# An antibody Fv against ribosomal RNA small subunit methyltransferase B

Target, ribosomal RNA small subunit methyltransferase B from Enterobacterales (possibly a single domain): MKNNYNLRSIAAQTIGQVLDQGQSLSTLLPALNNKISDKDRALLQELCFGTLRVLPQLEWCIQQLMAKPMVGKQRTLHYLLMVGMYQLLYTRIPAHAAWRKRSMARWR

Starting Fv: VH: EVKLVESGGGLVKPGGSLKLSCTASGITINLFRMSWVRQIPEKRLEWVASISLSGSISYPDSVKGRFTISRDNVRNILYLQMSSLRSEDTALYYCARARSLNYWGQGTLVTVSS VL: DIVMTQAAFSNPVTLGTSASISCRSTKSLLEGKDLTNLYWYLQKPGQSPQLLIYQASNRFSGVPDRFSSSGSGTDFTLRISRVEAEDVGVYYCAQNLNNTRTFGGGTKLEIK

Predicted starting complex, target first:
Amino acid sequence: MKNNYNLRSIAAQTIGQVLDQGQSLSTLLPALNNKISDKDRALLQELCFGTLRVLPQLEWCIQQLMAKPMVGKQRTLHYLLMVGMYQLLYTRIPAHAAWRKRSMARWR
Amino acid sequence: EVKLVESGGGLVKPGGSLKLSCTASGITINLFRMSWVRQIPEKRLEWVASISLSGSISYPDSVKGRFTISRDNVRNILYLQMSSLRSEDTALYYCARARSLNYWGQGTLVTVSS
Amino acid sequence: DIVMTQAAFSNPVTLGTSASISCRSTKSLLEGKDLTNLYWYLQKPGQSPQLLIYQASNRFSGVPDRFSSSGSGTDFTLRISRVEAEDVGVYYCAQNLNNTRTFGGGTKLEIK
């Protein structure tokens, strides 16, 4: 029914193009507009811009998670984790907002 | 306790080569974009190389073709191979972590002089 | 290439008062509604640069709240309230639009 799982994959690919290839969201997102519904465009923009707005916090979180495991990691999984963590930690769900404040206070 | 330590700097004649190293501890370097930034004594900062998480590489035109960034993920070391050095390359060379350059080493000095 | 321009010196300030440091870019650093690709660094005497502000307005971890940054598009200001002796150093702005990074020439903060 929903493209949410697919939309997160598109967001992860887009973030990867920014972080790996140095492209800008201002170039990448308009190129996707004809392929994405109006409602999905807004969510895609929120996921991409939001992830980049809090990138240092997400990098810190991934460093904590990856300090132990190093087996089977893929580039796509890394960016999917970033987008997923952005959604979980920074969306407008009040319980997650309170958790985010406590958990991110010491990021570096 | 992120720690970045550069080494390999020194005096070299124009046209020569040097390989710089940045040894990292407290982080895993392939989880971040890593960069080399140089500082001409008492002057501006200039970005000279970056390598992304996936290994994608970028350089400014001023060093493209002469400098090569690489990394050893097992030893957690970032490298900068410099060749065809010019007097204009004389600078203190820093490695720096992440897209935001949020941690810097203390730098290693490269002097290119005839 | 995007050129970042700063004055080489700030106006000298008295300890405990405010300082402002300006930075201008030749192109807008804003993407979308509120993502601005502007960074501020401090290099204290004898030290490496340190990140102060990322994405135009966000303080990096451990940076005191007396540091703030504002601006939009092409014109940016770093403001330091209640200047302390440890704030002496050179302040650099930098951009990271399109994965090419350029730095301003640096502005030295001077105390009267």
């Amino acid at each position: 029914m929903k493209n949410n799982y697919n939309l997160r994959s598109i967001a992860a690919q887009t973030i990867g193009q920014v972080l790996d290839q140095g492209q800008s969201l201002s170039t990448l997102l308009p190129a996707l507009n004809n392929k994405i519904s109006d409602k999905d465009r807004a969510l895609l923009q929120e996921l991409c811009f939001g992830t980049l707005r809090v990138l240092p916090q997400l990098e810190w979180c991934i460093q904590q998670l990856m300090a132990k495991p190093m087996v089977g990691k893929q580039r796509t999984l890394h960016y999917l984790l970033m987008v997923g963590m952005y959604q979980l930690l920074y969306t407008r769900i009040p319980a997650h907002a309170a958790w985010r404040k406590r958990s991110m206070a010491r990021w570096r | 306790e992120v720690k970045l330590v550069e080494s390999g700097g020194g005096l070299v004649k124009p046209g020569g080569s040097l390989k710089l190293s940045c040894t990292a501890s407290g982080i895993t370097i392939n989880l971040f974009r890593m960069s080399w930034v140089r500082q001409i004594p008492e002057k501006r900062l200039e970005w000279v190389a970056s390598i992304s998480l996936s290994g994608s590489i970028s350089y400014p035109d001023s060093v493209k073709g002469r400098f090569t960034i690489s990394r050893d993920n097992v030893r957690n070391i970032l490298y900068l191979q410099m060749s065809s050095l010019r007097s204009e390359d004389t600078a203190l060379y820093y490695c720096a972590r992440a897209r935001s350059l949020n941690y810097w080493g203390q730098g290693t000095l490269v002097t290119v002089s005839s | 290439d995007i050129v970042m321009t700063q004055a080489a010196f700030s106006n000298p300030v008295t300890l405990g008062t405010s300082a402002s440091i300006s930075c201008r870019s030749t192109k807008s650093l804003l993407e979308g509604k509120d993502l601005t690709n502007l960074y501020w660094y401090l290099q204290k005497p004898g030290q490496s640069p340190q990140l102060l502000i990322y994405q135009a307005s966000n303080r990096f971890s451990g940076v005191p709240d007396r540091f703030s940054s504002s601006g939009s598009g092409t014109d940016f200001t770093l403001r330091i309230s209640r200047v302390e002796a440890e704030d002496v150093g050179v302040y650099y702005c930098a951009q990271n639009l399109n994965n090419t990074r350029t730095f301003g020439g640096g502005t030295k903060l001077e105390i009267k």

The site was largely helical. At the outset, VH met target L19, D20, E59, Q63 and H78, while VL lay along target G22 to S26 and F49 to Q57. Positions are numbered sequentially along each chain, and those without a VH or VL label belong to the target.

All structures and binding outcomes here were predicted by computer, not measured. Each variant was built on and compared with the template, meaning the best design up to that point.

## CDR-H2, CDR-L1 and the CDR3 loops

With L to T at VH position 53, S to N at VH position 54 and E to Y at VL position 31, predicted binding fell steeply. VL E31 had hydrogen-bonded to L25 and S26, VH S54 to D20, and VH L53 had rested against H78. The variant could not be placed reliably, so the damage could not be traced to any one replacement.

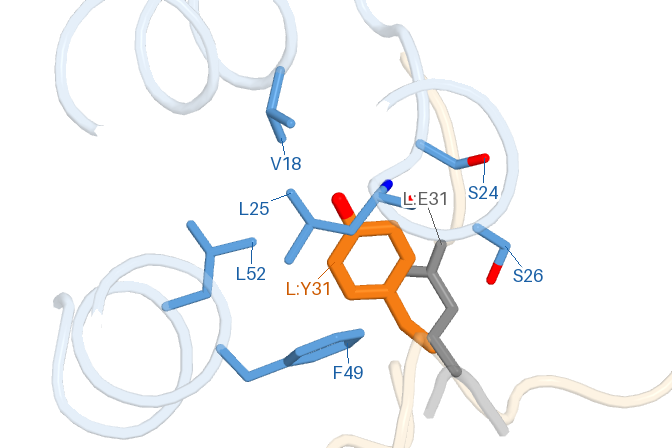
VL E to Y at position 31, overlaid on the earlier pose near S24, L25, S26 and F49, with the old side chain gray, the new one orange and the target blue. Throughout, dashed lines are the polar contacts of just the one model drawn; some don't hold up in repeat predictions, and the text doesn't count them.

Grafting N to W at VL position 37 onto the template improved its predicted grip. The asparagine had made no consistent contact, whereas the tryptophan lay against L52. Its broad ring probably covered hydrophobic surface that the short amide could not reach. This variant became the template.

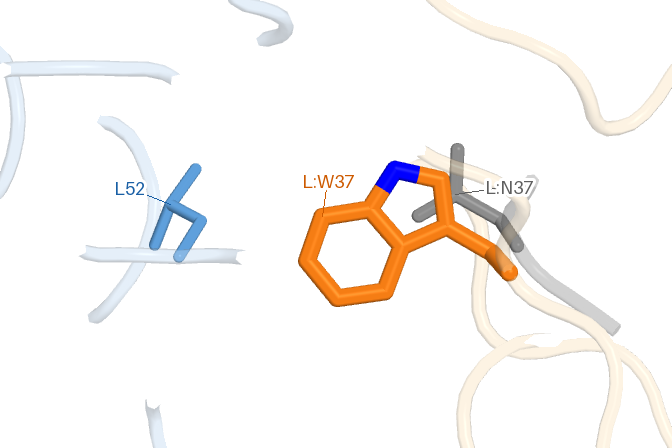
VL N to W at position 37, with target L52.

The variant with N to R at VL position 99 was predicted to bind less tightly. The arginine kept the contact with G22, reached Q21 and hydrogen-bonded to its backbone. These added contacts did not explain the decline, though burying a charge without an acidic partner may have been costly.

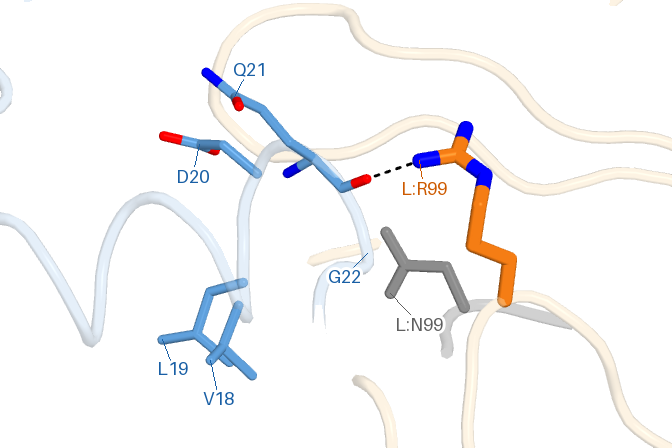
VL N to R at position 99, beside target Q21 and G22.

Predicted binding rose with R to Y at VH position 99, L to F at VL position 97 and N to G at VL position 98. Where the arginine had only grazed the target, the tyrosine settled against L19 and L55, and its backbone hydrogen-bonded to E59. VL F97 made no steady contact and VL G98 hardly any, although neighboring VL N99 gained backbone partners at Q21 and G22. A ring plausibly suited the leucines better than a charge, but the credit belonged to the set, which was carried forward whole.

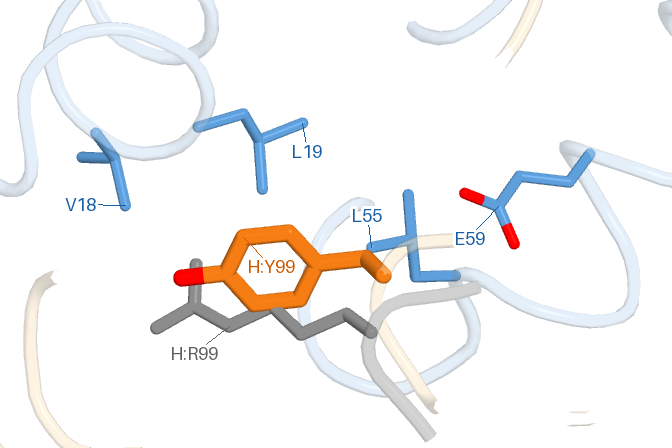
VH R to Y at position 99, among target V18, L19, L55 and E59.

## CDR-L1, between S24 and R53

Introducing E to V at VL position 31 greatly loosened the modelled grip. The glutamate had hydrogen-bonded to S24 and to the backbone of L25 and S26, while the valine merely leaned on F49. Exposed backbone amides need acceptors, and a hydrocarbon side chain offers none, which probably accounted for the loss.

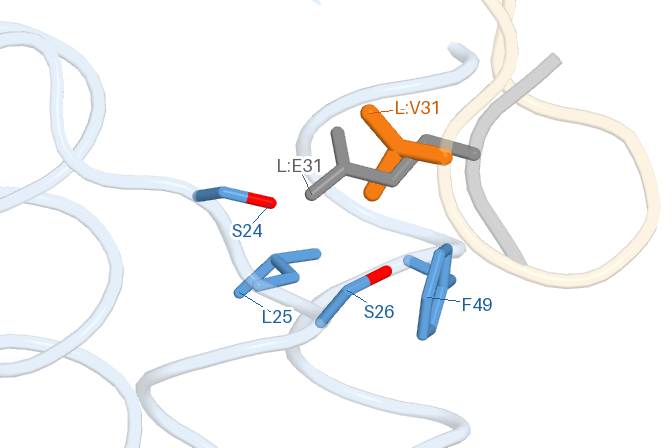
VL E to V at position 31, near target S24, L25, S26 and F49.

A variant combining L to G at VH position 31 with L to P at VL position 35 was expected to bind more tightly. Both replacements shed contacts: the glycine left M66 and only brushed H78, and the proline kept L52 but gave up F49 and R53. Nearby, VL K33 took over F49, and VL D34 now lay against S24 and L25, hydrogen-bonding to the backbone of L25 and S26 as VL E31 had before. Proline may have favored this arrangement by restricting the loop. The pair entered the template.

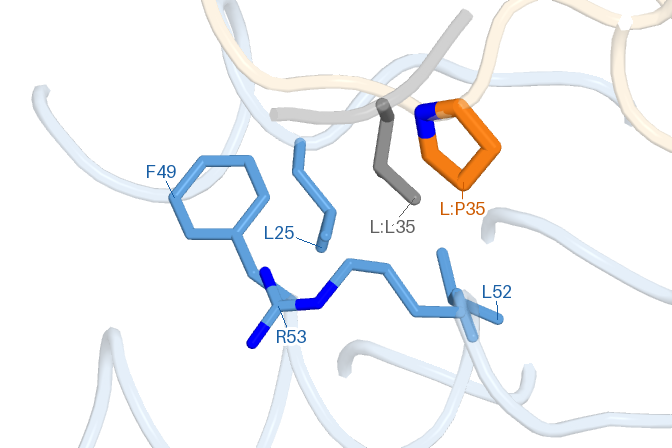
VL L to P at position 35, with target L25, F49, L52 and R53.

With P to R at VL position 35, computed binding dropped sharply. The proline had sat against L52, and the arginine variant had no dependable pose. Both leucine and proline had been accommodated here, so a long cation was perhaps ill suited to a hydrophobic patch bordered by R53.

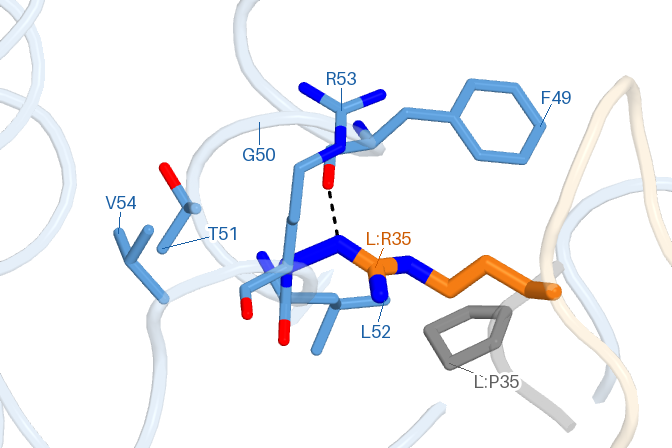
VL P to R at position 35, near target F49, L52 and R53.

Adding S to P at VH position 100, Y to H at VH position 103 and E to Q at VL position 31 weakened the predicted hold. The proline gained packing against L55, P56 and E59, and the histidine skimmed Q63. The glutamine kept its backbone bond to S26 but lost the bond to S24, and VH R33 let go of L19. The new packing apparently did not repay the lost hydrogen bonds.

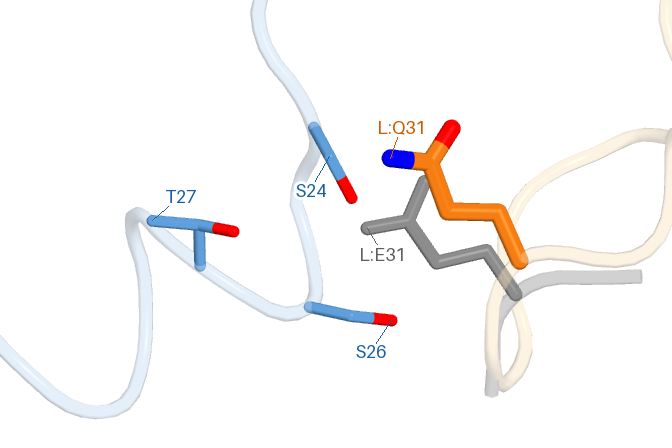
VL E to Q at position 31, beside target S24, S26 and T27.

The variant carrying S to T at VH position 52 and D to G at VL position 34 was likewise modelled as a weaker binder. The threonine preserved the serine's hydrogen bond and packing with D20. The glycine surrendered the aspartate's whole network along S24 to S26, making it the likelier cause.

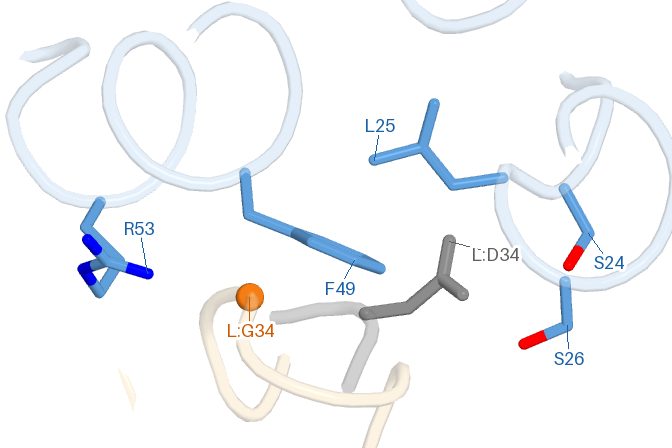
VL D to G at position 34, with target S24, L25, S26, F49 and R53.

Predicted binding went far down with D to N at VL position 34 and S to T at VL position 61. The asparagine still hydrogen-bonded to S24, L25 and S26, and the threonine lost only a glancing contact with R108. Yet the pose shifted, and VH S52 lost its bond to D20. The aspartate's charge may have mattered beyond its shape, although the second replacement left this uncertain.

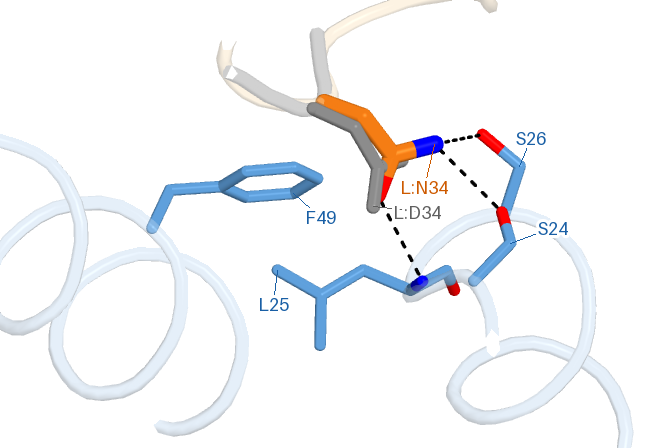
VL D to N at position 34, near target S24, L25 and S26.

## The L55 patch, the H78 edge and the S24 to S26 segment

Grafting Y to W at VH position 99, Y to F at VL position 54 and N to R at VL position 99 onto the template loosened its predicted grip. The tryptophan still covered L19 and L55, but the backbone bond to E59 was gone. The phenylalanine stayed on P56 with no hydroxyl for Q57, and the arginine traded the L19 backbone bond and G22 contact for Q21. Each replacement removed a hydrogen bond, so any could have contributed.

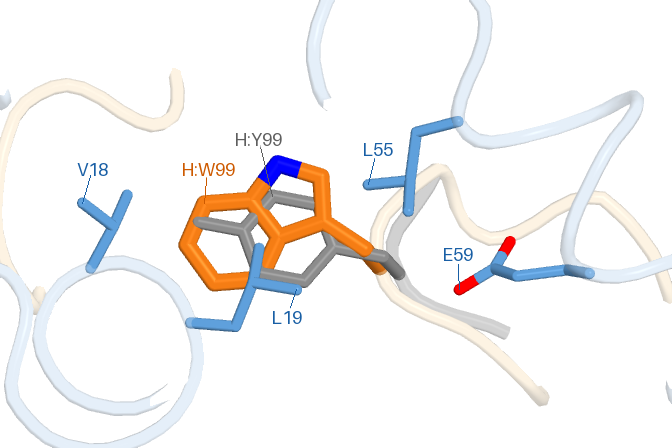
VH Y to W at position 99, among target V18, L19, L55 and E59.

On its own, L to Y at VH position 53 gave a variant expected to bind about as tightly as the template. The leucine had touched H78 and Y79, the tyrosine only H78. The position evidently had room for a ring but gained nothing from it, and the leucine stayed.

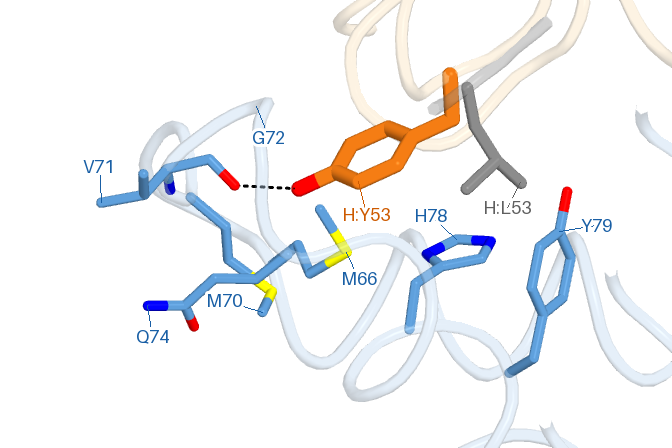
VH L to Y at position 53, near target H78 and Y79.

With T to V at VH position 28, L to N at VH position 53 and Q to W at VL position 55, modelled binding declined greatly. VH T28 had made no regular contact, but VH L53 had lain against H78 and Y79, and VL Q55 had hydrogen-bonded to the L52 backbone. No credible pose emerged. A polar group against the rings or excess bulk beside L52 could each have been responsible.

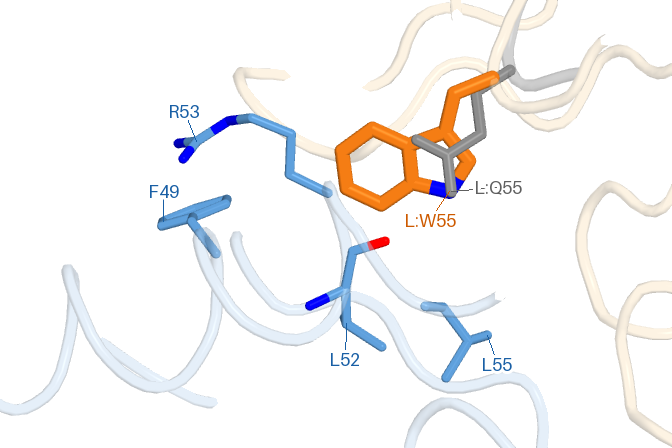
VL Q to W at position 55, with target F49, L52, R53 and L55.

Applying Y to R at VH position 99 and D to W at VL position 34 severely weakened the predicted hold. The first replacement withdrew the ring from L19 and L55, and the second put a bulky indole where a small carboxylate had engaged L25 and S26. The pose was again uncertain. Since earlier templates had tolerated the arginine, suspicion fell more on the tryptophan.

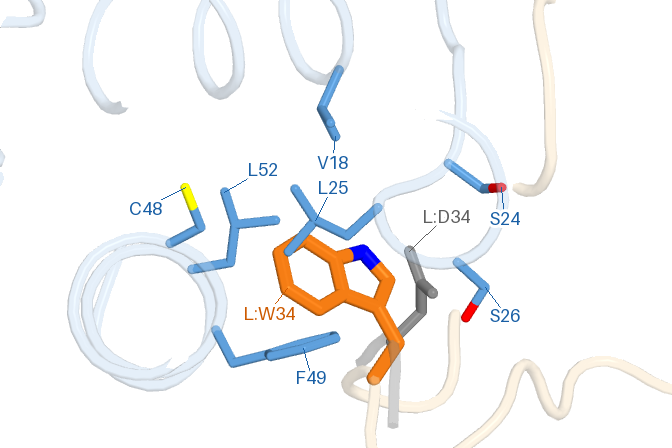
VL D to W at position 34, overlaid on the earlier pose near target S24, L25, S26 and F49.

The variant with G to L at VH position 31, D to V at VL position 34 and S to R at VL position 61 was predicted to bind much less tightly. The leucine regained M66 and the arginine reached W60. The valine touched L25 and F49 but made none of the aspartate's hydrogen bonds, and bonds to L19, E59 and Q63 vanished elsewhere. Once more, packing seemed a poor substitute for polar pairing.

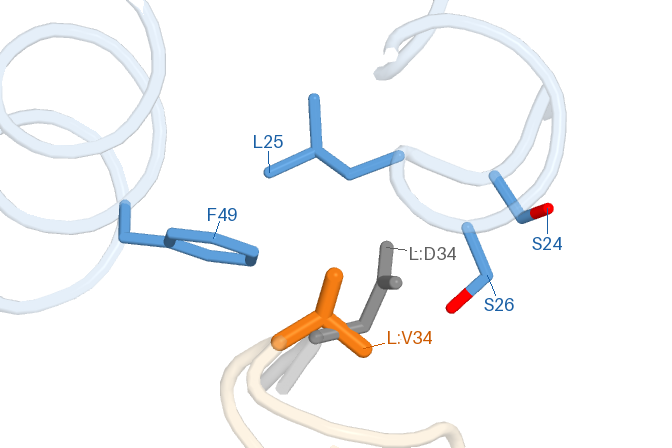
VL D to V at position 34, beside target S24, L25, S26 and F49.

Computed binding fell a long way with L to V at VH position 53 and D to M at VL position 34. The shorter valine kept H78 but lost Y79. The methionine lay against S24 and L25 as the aspartate had, without its hydrogen bonds. Tyrosine at VH position 53 had lost Y79 harmlessly, which pointed toward the methionine.

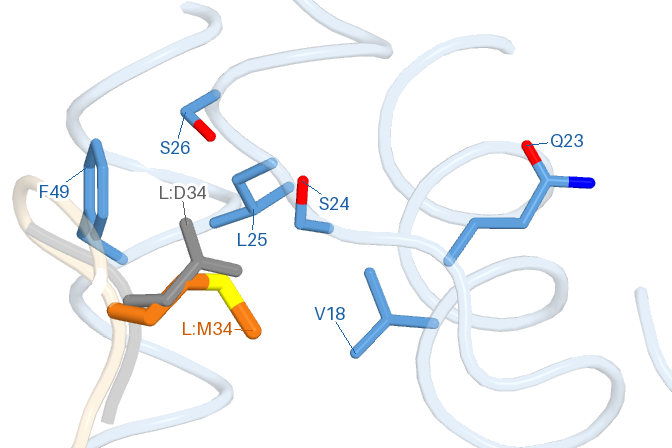
VL D to M at position 34, near target S24, L25, S26 and F49.

Grafting G to D at VH position 31 and L to I at VH position 53 onto the template left its predicted grip about the same. The aspartate added a hydrogen bond to H78, and the isoleucine preserved contact with H78 and Y79. The new bond may have only repaid the cost of removing water from the carboxylate. Neither replacement was retained.

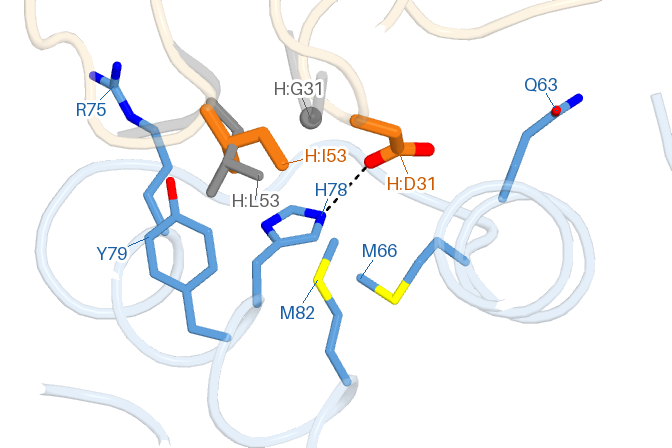
VH L to I at position 53 and G to D at position 31, near target R75, H78 and Y79.

A variant with L to P at VH position 53, S to G at VH position 54 and D to G at VL position 34 was expected to bind far more weakly. The proline reached only H78, VH G54 lost the serine's bond to D20, and VL G34 abandoned S24 to S26. The pose shifted, perhaps because polar anchors had been removed from both chains at once.

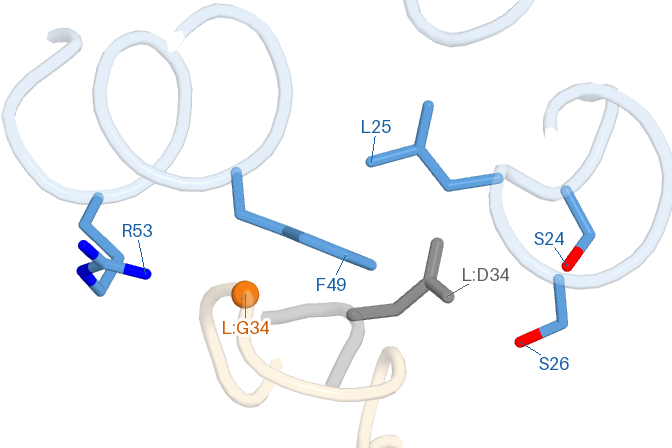
VL D to G at position 34, shown with target S24, L25, S26, F49 and R53.

## The interface as a whole

The best design, predicted to bind far better than the start, carried G31 and Y99 in VH and P35, W37, F97 and G98 in VL as its replacements.

Final Fv: VH: EVKLVESGGGLVKPGGSLKLSCTASGITINGFRMSWVRQIPEKRLEWVASISLSGSISYPDSVKGRFTISRDNVRNILYLQMSSLRSEDTALYYCARAYSLNYWGQGTLVTVSS VL: DIVMTQAAFSNPVTLGTSASISCRSTKSLLEGKDPTWLYWYLQKPGQSPQLLIYQASNRFSGVPDRFSSSGSGTDFTLRISRVEAEDVGVYYCAQNFGNTRTFGGGTKLEIK

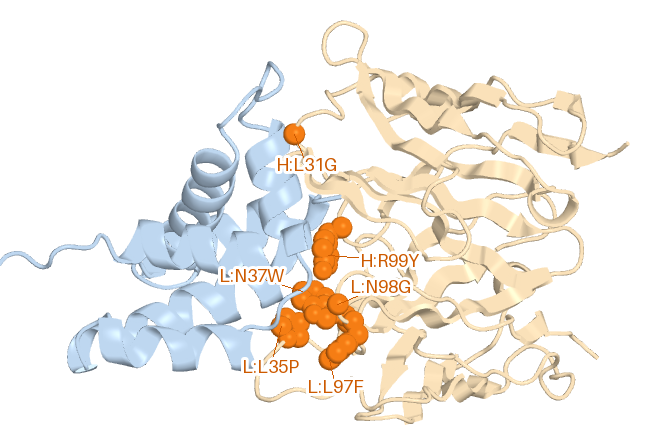
The final complex, with the target pale blue, the Fv pale orange and side chains that differ from the start as orange spheres.

The predictions favored acidic side chains at VL positions 31 and 34, facing S24 to S26. Every variant that replaced either fared worse, even with the matching amide, although only valine at VL position 31 was tested alone. They also favored covering the target's leucines, with VL W37 and P35 on L52 and VH Y99 across L19 and L55. Of these gains, only the tryptophan's was isolated.

Around this core, the favored design kept hydroxyls at VH positions 52 and 54 for D20, VL Y54 for P56 and Q57, VL Q55 for the L52 backbone, and VH R33 and VL N99 for the L19 backbone. VH F32 and R97 met Q63. VH position 53, against H78, accepted leucine, isoleucine or tyrosine, while smaller or more polar residues appeared there only in weaker combinations.

The predictions argued against arginine at VL positions 35 and 99, and against trading the hydrogen bonds along S24 to S26 for hydrophobic contact.